User: The target is the RNA-binding protein KhpA from Thermorudis.

Target sequence: MSGLIRYLASQLVERPDAIQIRSRRRGRAVIIRLSVAPDQLGKVIGREGRIARAMRTLLSIAAIRYGVHASLTIDDQIEPEQQPATEA

Starting minibinder: HFKFLKGGFSKKTFKWLIRFANLYNKDDDEIKELEEEGDEKNKKRIKKLKKLKKKVQRVVLEFLEGGEDPEEPFEELFEEFEELEEEEEQ

Modelled complex:
């Protein structure tokens, strides 16, 4: 599911490799956090919030396939710690 | 998860996905407004809107699972939505 969000956001922003995506699963709930650079936030939110809402809708539809409840949080809180998997 | 074409998805596909999501949301908003009114004469329109939402959902799911170029089903759904809007105007 984070792959869908990565695809959609990468079509919207100028620097797709600067996008940060984090996901957590708590039972049947999947929480996805999309962080983008502050100057790109408007592109991801869209006019009147239409793009952000569209992404949430697409995510919700995809979540039906997996029997989960997915939520999307969008912000501009880019963090230096974007490598939780580097421990491996 | 989903089998996106890696580097193969067209820009048209992205635009259609966003447009269908917006259509879904517009339908959902109208349904909520009509349900809040509670007027019995709105039941038929609410039912039509819920059917359209289901069709949009199904097309999007089928595309996300393996569609390479599903543009024709998208156009059919837009035509159905526009027909529903025309009924309201009359």
């Amino acid at each position: 599911m984070s792959g869908l969000i990565r695809y959609l956001a990468s079509q919207l922003v100028e620097r797709p490799d600067a996008i940060q995506i984090r996901s957590r699963r708590r039972g049947r709930a999947v929480i996805i956090r999309l962080s983008v650079a502050p100057d790109q936030l408007g592109k991801v939110i869209g006019r009147e919030g239409r793009i952000a809402r569209a992404m949430r809708t697409l995510l919700s539809i995809a979540a039906i396939r997996y029997g989960v409840h997915a939520s999307l949080t969008i912000d501009d809180q880019i963090e230096p710690e974007q490598q939780p998997a580097t421990e491996a | 998860h989903f089998k996106f074409l890696k580097g193969g998805f067209s820009k048209k596909t992205f635009k259609w996905l966003i447009r269908f999501a917006n259509l879904y949301n517009k339908d959902d908003d109208e349904i909520k407004e009509l349900e809040e009114e509670g007027d019995e004469k709105n039941k038929k329109r609410i039912k039509k809107l819920k059917k359209l939402k289901k069709k949009v959902q199904r097309v999007v799911l089928e595309f996300l699972e393996g569609g390479e170029d599903p543009e024709e089903p998208f156009e059919e759904l837009f035509e159905e939505f526009e027909e529903l809007e025309e009924e309201e105007e009359q």

Every structure and effect here is predicted, and none rests on a binding measurement.

The first variant combines F14L, L61H and E65V. Binder F14 lies against target Y7, L8, Q11 and L12, L61 touches target I61, and E65 forms a salt bridge with target R65. Should these replacements go into affinity maturation?

Reply: No; they are predicted to undermine binding. Leucine at 14 no longer reaches target Y7. H61 trades target I61 for a hydrogen bond to R65, and V65 cannot form the salt bridge. Any of these losses could contribute, so the starting design remains the parent.

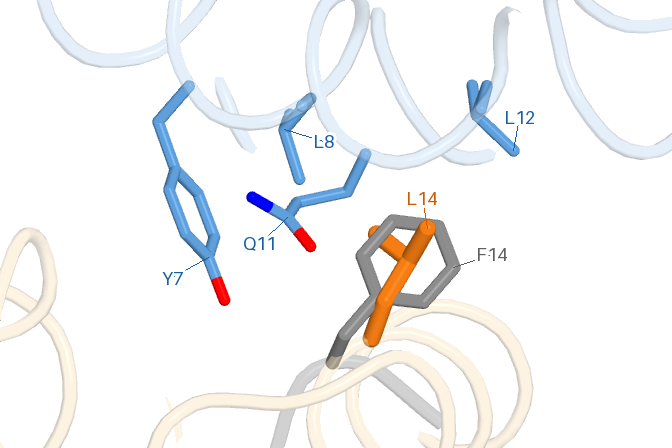
F14L beside target Y7, L8, Q11 and L12, with the old side chain gray, the new one orange and target residues blue. Here and below, any dashes link polar atoms that lie close in one sampled model; only those that persist from model to model count as bonds in the text.

User: Binder T13 has no stable target contact, and N22 only grazes target R50 and A54. True or false: T13A with N22F strengthens binding.

Reply: True, predicted binding improves, and this becomes the parent. F22 settles against target R50, I51 and A54, A13 brushes Y7, and binder F4 gains contact with target G3. The ring covering nonpolar surface is the likeliest reason, though the two replacements are not separated.

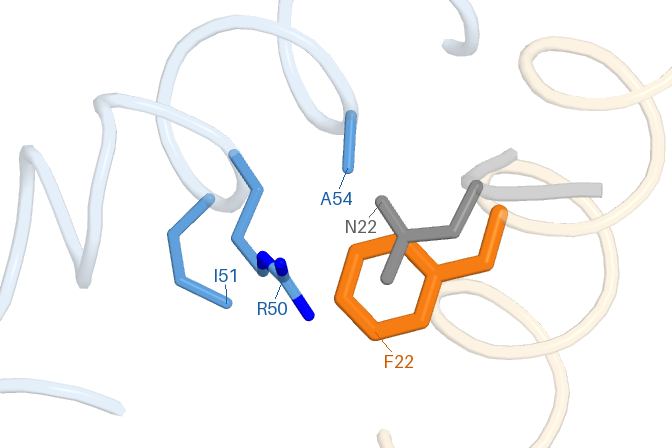
N22F with target R50, I51 and A54.

User: Binder K11 brushes target Q11, and L61 rests on target I61. Would a K11R, L61W variant be preferred over the parent?

Reply: No; neither is predicted to bind better, so the parent stays. R11 hydrogen-bonds to the backbone of target Q11. W61 does likewise with target I61 and also covers I64 and R65. Binder F4, Q57 and E65 each lose a contact, which may cancel the gains.

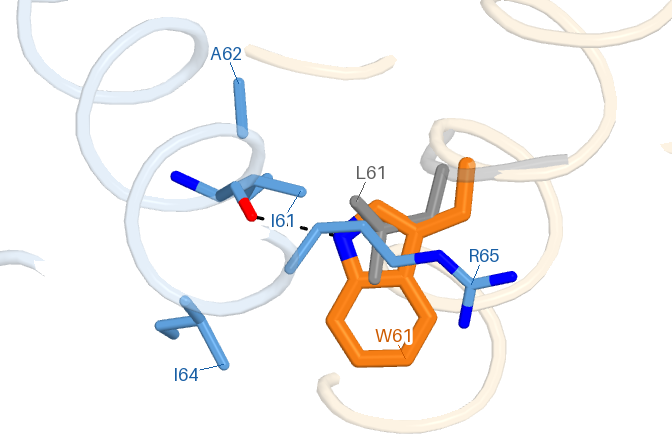
L61W with target I61, A62, I64 and R65.

User: Now L61W comes with V56I and E87K. Of the old residues, only L61 touches the target, at I61. What is the binding consequence?

Reply: Improvement, as predicted, and all three are carried forward. W61 again spans target I61, I64 and R65, its ring NH suited to the backbone hydrogen bond. I56 and K87 stay off the target. Since L61W brings no net gain alongside K11R, its partners may matter, perhaps through helix packing or charge.

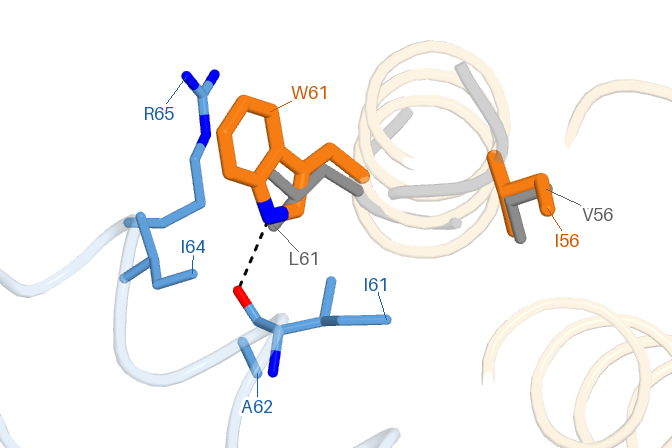
L61W and V56I, with target I61, A62, I64 and R65.

User: Binder F2 contacts target A62, R65 and Y66, F22 contacts R50 and A54, and Q57 contacts I61. Do F2L, F22A and Q57H together weaken or strengthen the grip?

Reply: They weaken it greatly in the prediction and are dropped. L2 keeps only target Y66, A22 loses contact, and binder W61 loses its hydrogen bond. H57 adds target I64, but that apparently cannot make up for removing two aromatic rings.

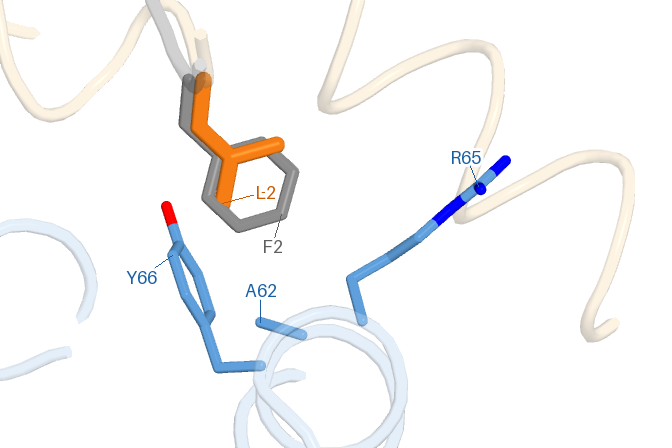
F2L with target A62, R65 and Y66.

User: Binder F14 covers target Y7, L8, Q11 and L12, I18 skims A54 and L58, and F22 meets R50 and A54. Should F14K, I18V and F22M go forward?

Reply: No; they are expected to undermine binding severely. K14 retains only target Q11, M22 has no lasting contact, and V18 remains marginal. A charged lysine is probably a poor match for the target's two leucines, and the loss of the ring at 22 may add to the damage.

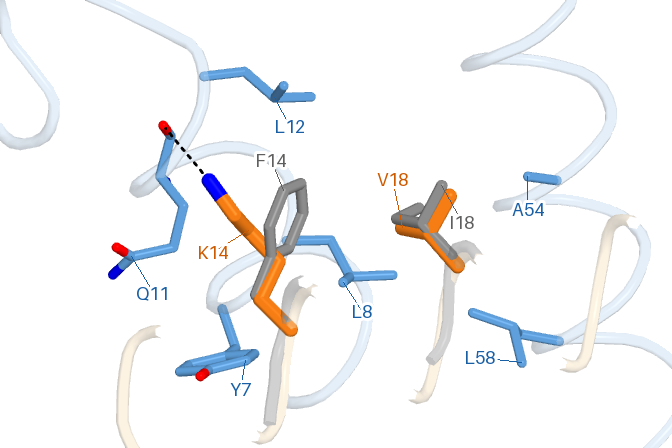
F14K and I18V with target Y7, L8, Q11, L12, A54 and L58.

User: Binder L5 touches target G3, A13 grazes Y7, and E65 pairs with R65. True or false: L5Y, A13P and E65A strengthen binding.

Reply: False; predicted binding is essentially unchanged, and the parent stands. P13 leans on target Y7, while Y5 and A65 make no lasting contact and binder F2 and F4 lose some of theirs. The E65 salt bridge seems dispensable, unless proline compensates for it.

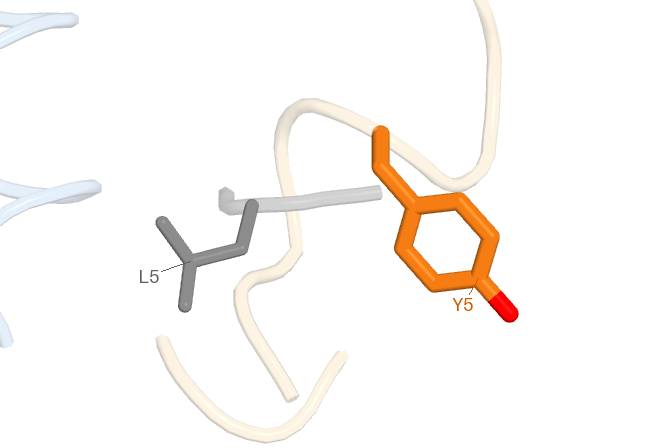
L5Y, with the old binder laid onto the new pose and no target residue close enough to draw.

User: Binder S10 has a backbone hydrogen bond to target Y7, F14 covers the patch from Y7 to L12, and D29 forms a salt bridge with R53. Would S10N, F14A and D29K be preferred?

Reply: No, the parent is predicted to bind better. N10 preserves the backbone bond, but A14 loses target L8 and L12, and K29 breaks the salt bridge. Reduced nonpolar cover and a positive charge replacing an arginine's partner are both plausible costs.

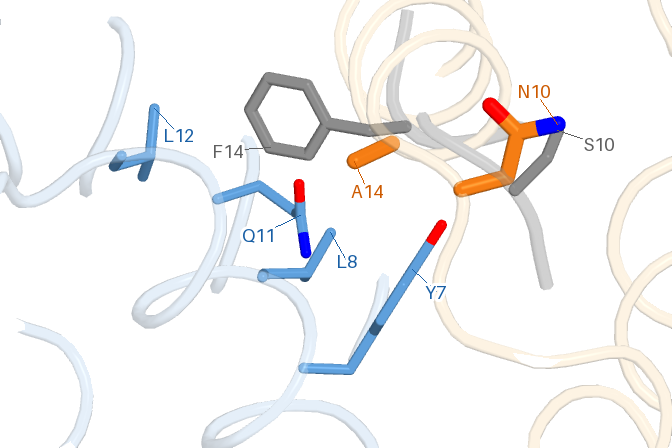
F14A and S10N with target Y7, L8, Q11 and L12.

User: Binder F22 lies on target R50 and A54, and E65 pairs with R65. What do F22M and E65R do to binding?

Reply: Decline, according to the prediction, so neither is kept. M22 holds target R50 but loses A54, and the new arginine sits near target R65. Since removing that salt bridge can be tolerated, charge repulsion or the missing ring is the likelier cause.

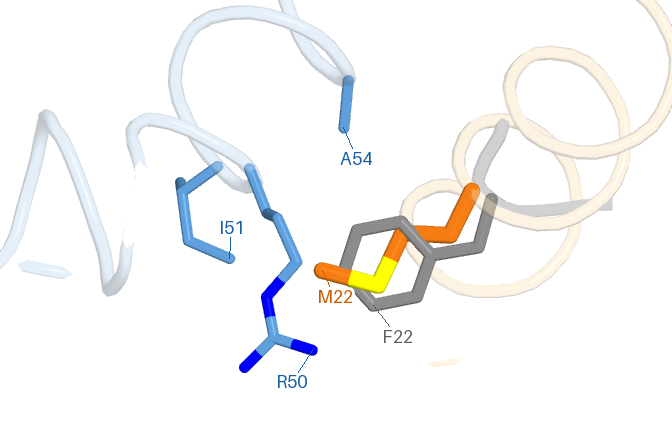
F22M with target R50, I51 and A54.

User: Consider F14T, I18A and L64M. Binder F14 spans target Y7 to L12, I18 skims A54 and L58, and L64 skims L4 and A62. Is the grip weaker or stronger?

Reply: Much weaker, as modelled, and the parent stays. T14 keeps only target L8 and Q11, and A18 loses touch. M64 reaches target L4 and L58, but shrinking two neighboring side chains on the first helix probably leaves too much nonpolar surface uncovered.

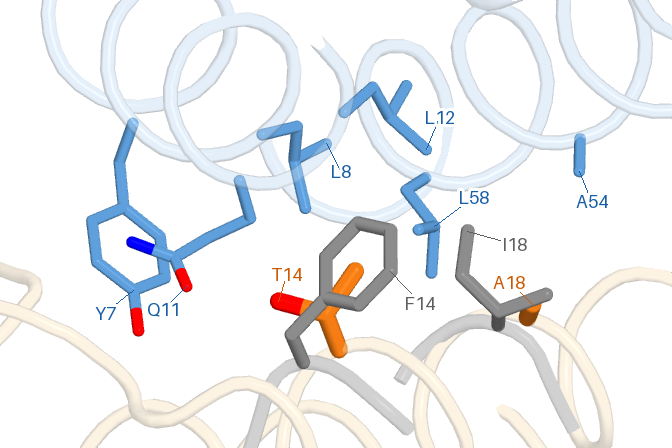
F14T and I18A with target Y7, L8, Q11, L12, A54 and L58.

User: Binder F4 rests on target G3 and L4, A21 sits against A54, T57 and L58, and L64 grazes L4 and A62. Should F4P, A21M and L64I go into maturation?

Reply: No; predicted binding suffers badly. M21 adds target I61 and I64 of the binder engages target L4 and A62, but P4 makes no contact, and binder F2 and L5 lose contacts too. Methionine may crowd a spot sized for alanine, or proline may distort the loop.

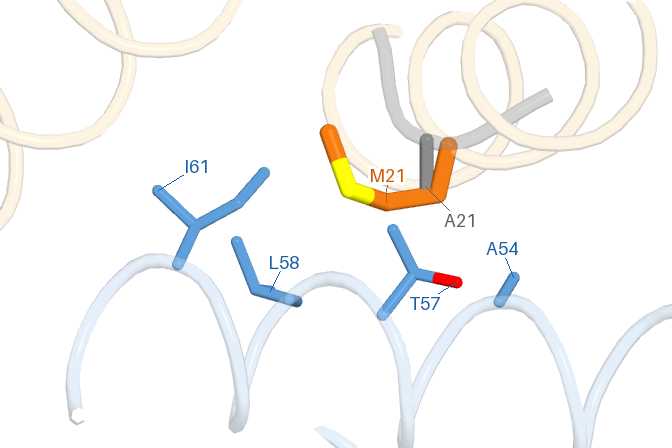
A21M with target A54, T57, L58 and I61.

User: Binder F4 touches target G3 and L4, A13 brushes Y7, and L64 brushes L4 and A62. True or false: F4L, A13D and L64T strengthen binding.

Reply: False; computed binding gets weaker, and the parent is retained. The new residues at 4 and 64 miss the target, D13 stays peripheral, and binder F2 loses target A62 and Y66. Polar threonine may suit this nonpolar edge poorly, though no single replacement can be blamed.

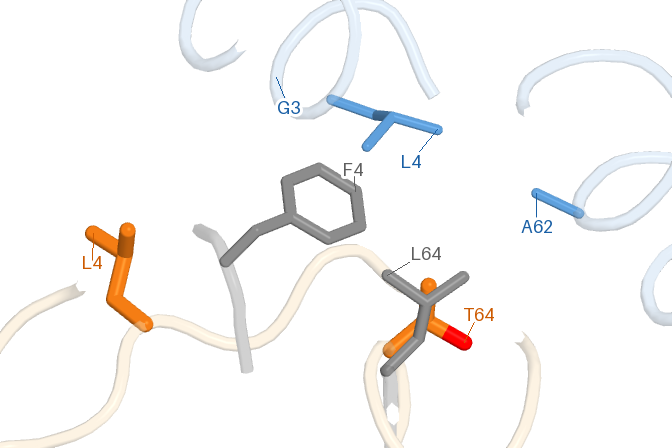
F4L and L64T with target G3, L4 and A62.

User: What about F4L with S10A and I18M? Binder F4 contacts target G3 and L4, S10 bonds through its backbone to Y7, and I18 skims A54 and L58. Is this preferred over the parent?

Reply: Yes, it is predicted to bind better and becomes the parent. M18 reaches target I51 and A54, and A10 keeps the backbone bond, which needs no hydroxyl. Binder L4 makes no contact, and L5, F9 and F22 each lose one. Flexible methionine plausibly fills space that isoleucine cannot, although its effect is not isolated.

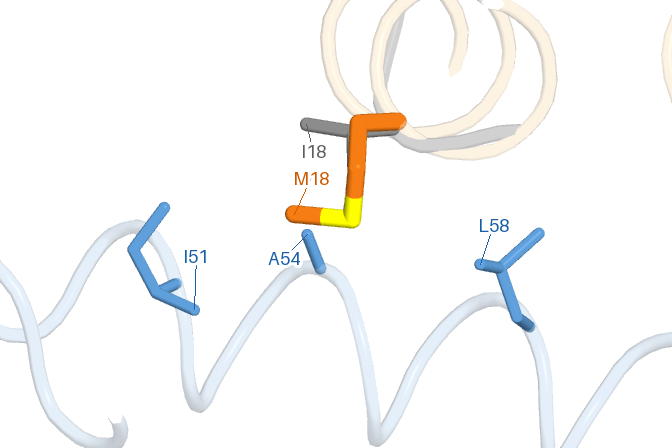
I18M with target I51, A54 and L58.

User: Binder F2 now only grazes target A62 and Y66, D28 grazes R53, and L64 grazes L4. What is the consequence of F2L, D28Q and L64I?

Reply: Decline, in the prediction, so they are dropped. L2 shifts to target L4, Q28 stays marginal, and position 64 loses contact. Removing a negative charge near target R53 may hurt, but such light contacts give no firm explanation.

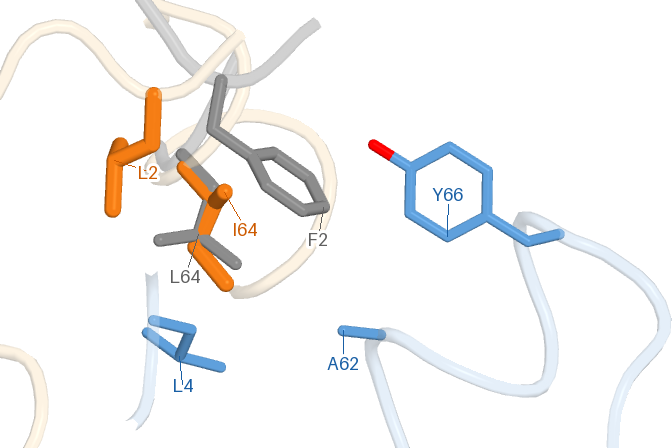
F2L and L64I with target L4, A62 and Y66.

User: Binder K11 brushes target Y7 and Q11, W61 holds I61, I64 and R65, and G67 has no contact. Do K11R, W61Y and G67A weaken or strengthen the grip?

Reply: They are predicted to weaken it and are not kept. R11 bonds to the backbone of target Q11, and A67 stays clear. Y61 retains target I64 and R65 but loses I61 and its hydrogen bond, while binder Y24 also loses target I61. Tyrosine probably cannot reproduce tryptophan's fit.

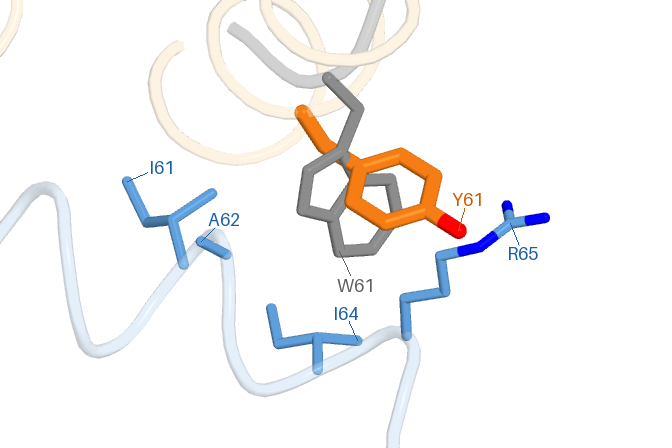
W61Y with target I61, A62, I64 and R65.

User: Binder L52 and E62, both in the second helix, make no lasting target contact. Should L52V and E62S go forward?

Reply: No; they are expected to undermine binding severely. Neither new residue touches the target, and binder F22 even regains target R50, so contacts do not explain this. Valine and serine both favor helices less than the residues they replace, which might unsettle the fold.

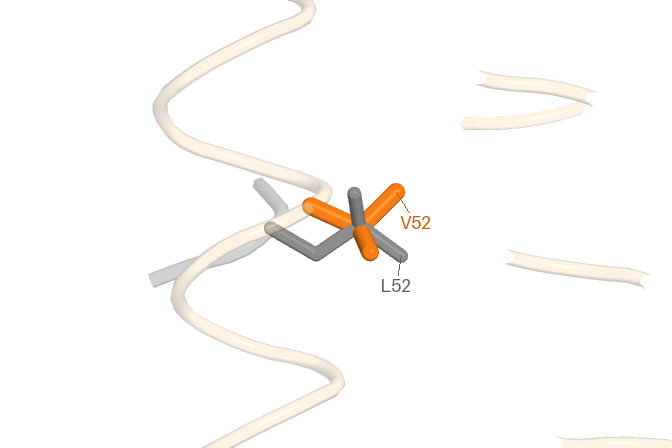
L52V, with no target residue close enough to draw.

User: Binder F2 skims target A62 and Y66, D28 skims R53, and F74 is off the interface. True or false: F2L, D28Q and F74L strengthen binding.

Reply: False; modelled binding gets weaker, and the parent stays. L2 again moves to target L4, while Q28 and L74 make no contact. Both variants pairing F2L with D28Q fall short, which casts suspicion on that pair without distinguishing its members.

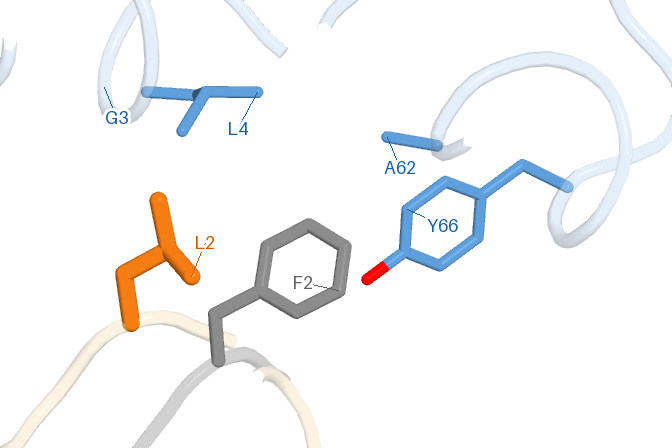
F2L with target G3, L4, A62 and Y66.

User: Which design is best overall, and what does this target want?

Reply: The best carries F4L, S10A, T13A, I18M, N22F, V56I, L61W and E87K. It is predicted to bind far better than the start, with a confidently modelled interface.

Its sequence: HFKLLKGGFAKKAFKWLMRFAFLYNKDDDEIKELEEEGDEKNKKRIKKLKKLKKKIQRVVWEFLEGGEDPEEPFEELFEEFEELEEKEEQ

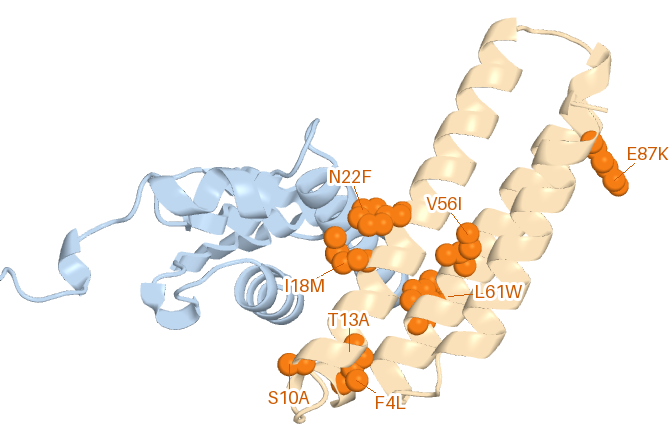
The final complex, with the target pale blue, the binder pale orange and side chains that differ from the start as orange spheres.

The predictions favor a nonpolar face on the binder's first helix: F14 over target Y7, L8, Q11 and L12, L17 against L58, and M18 and F22 over I51 and A54. Small A21 fits against target A54, T57 and L58. Beside these, binder N25 hydrogen-bonds to target T57, and acidic D29 pairs with R53. On the second helix, they favor W61 against target I61, I64 and R65, supported by binder Q57 and V60. The E65 salt bridge appears optional.

They disfavor variants that give up the rings at binder 2, 14, 22 or 61, enlarge 21, put positive charge at 29 or 65, or weaken helix-forming residues away from the interface. Because the replacements come in groups, each of these preferences is an inference.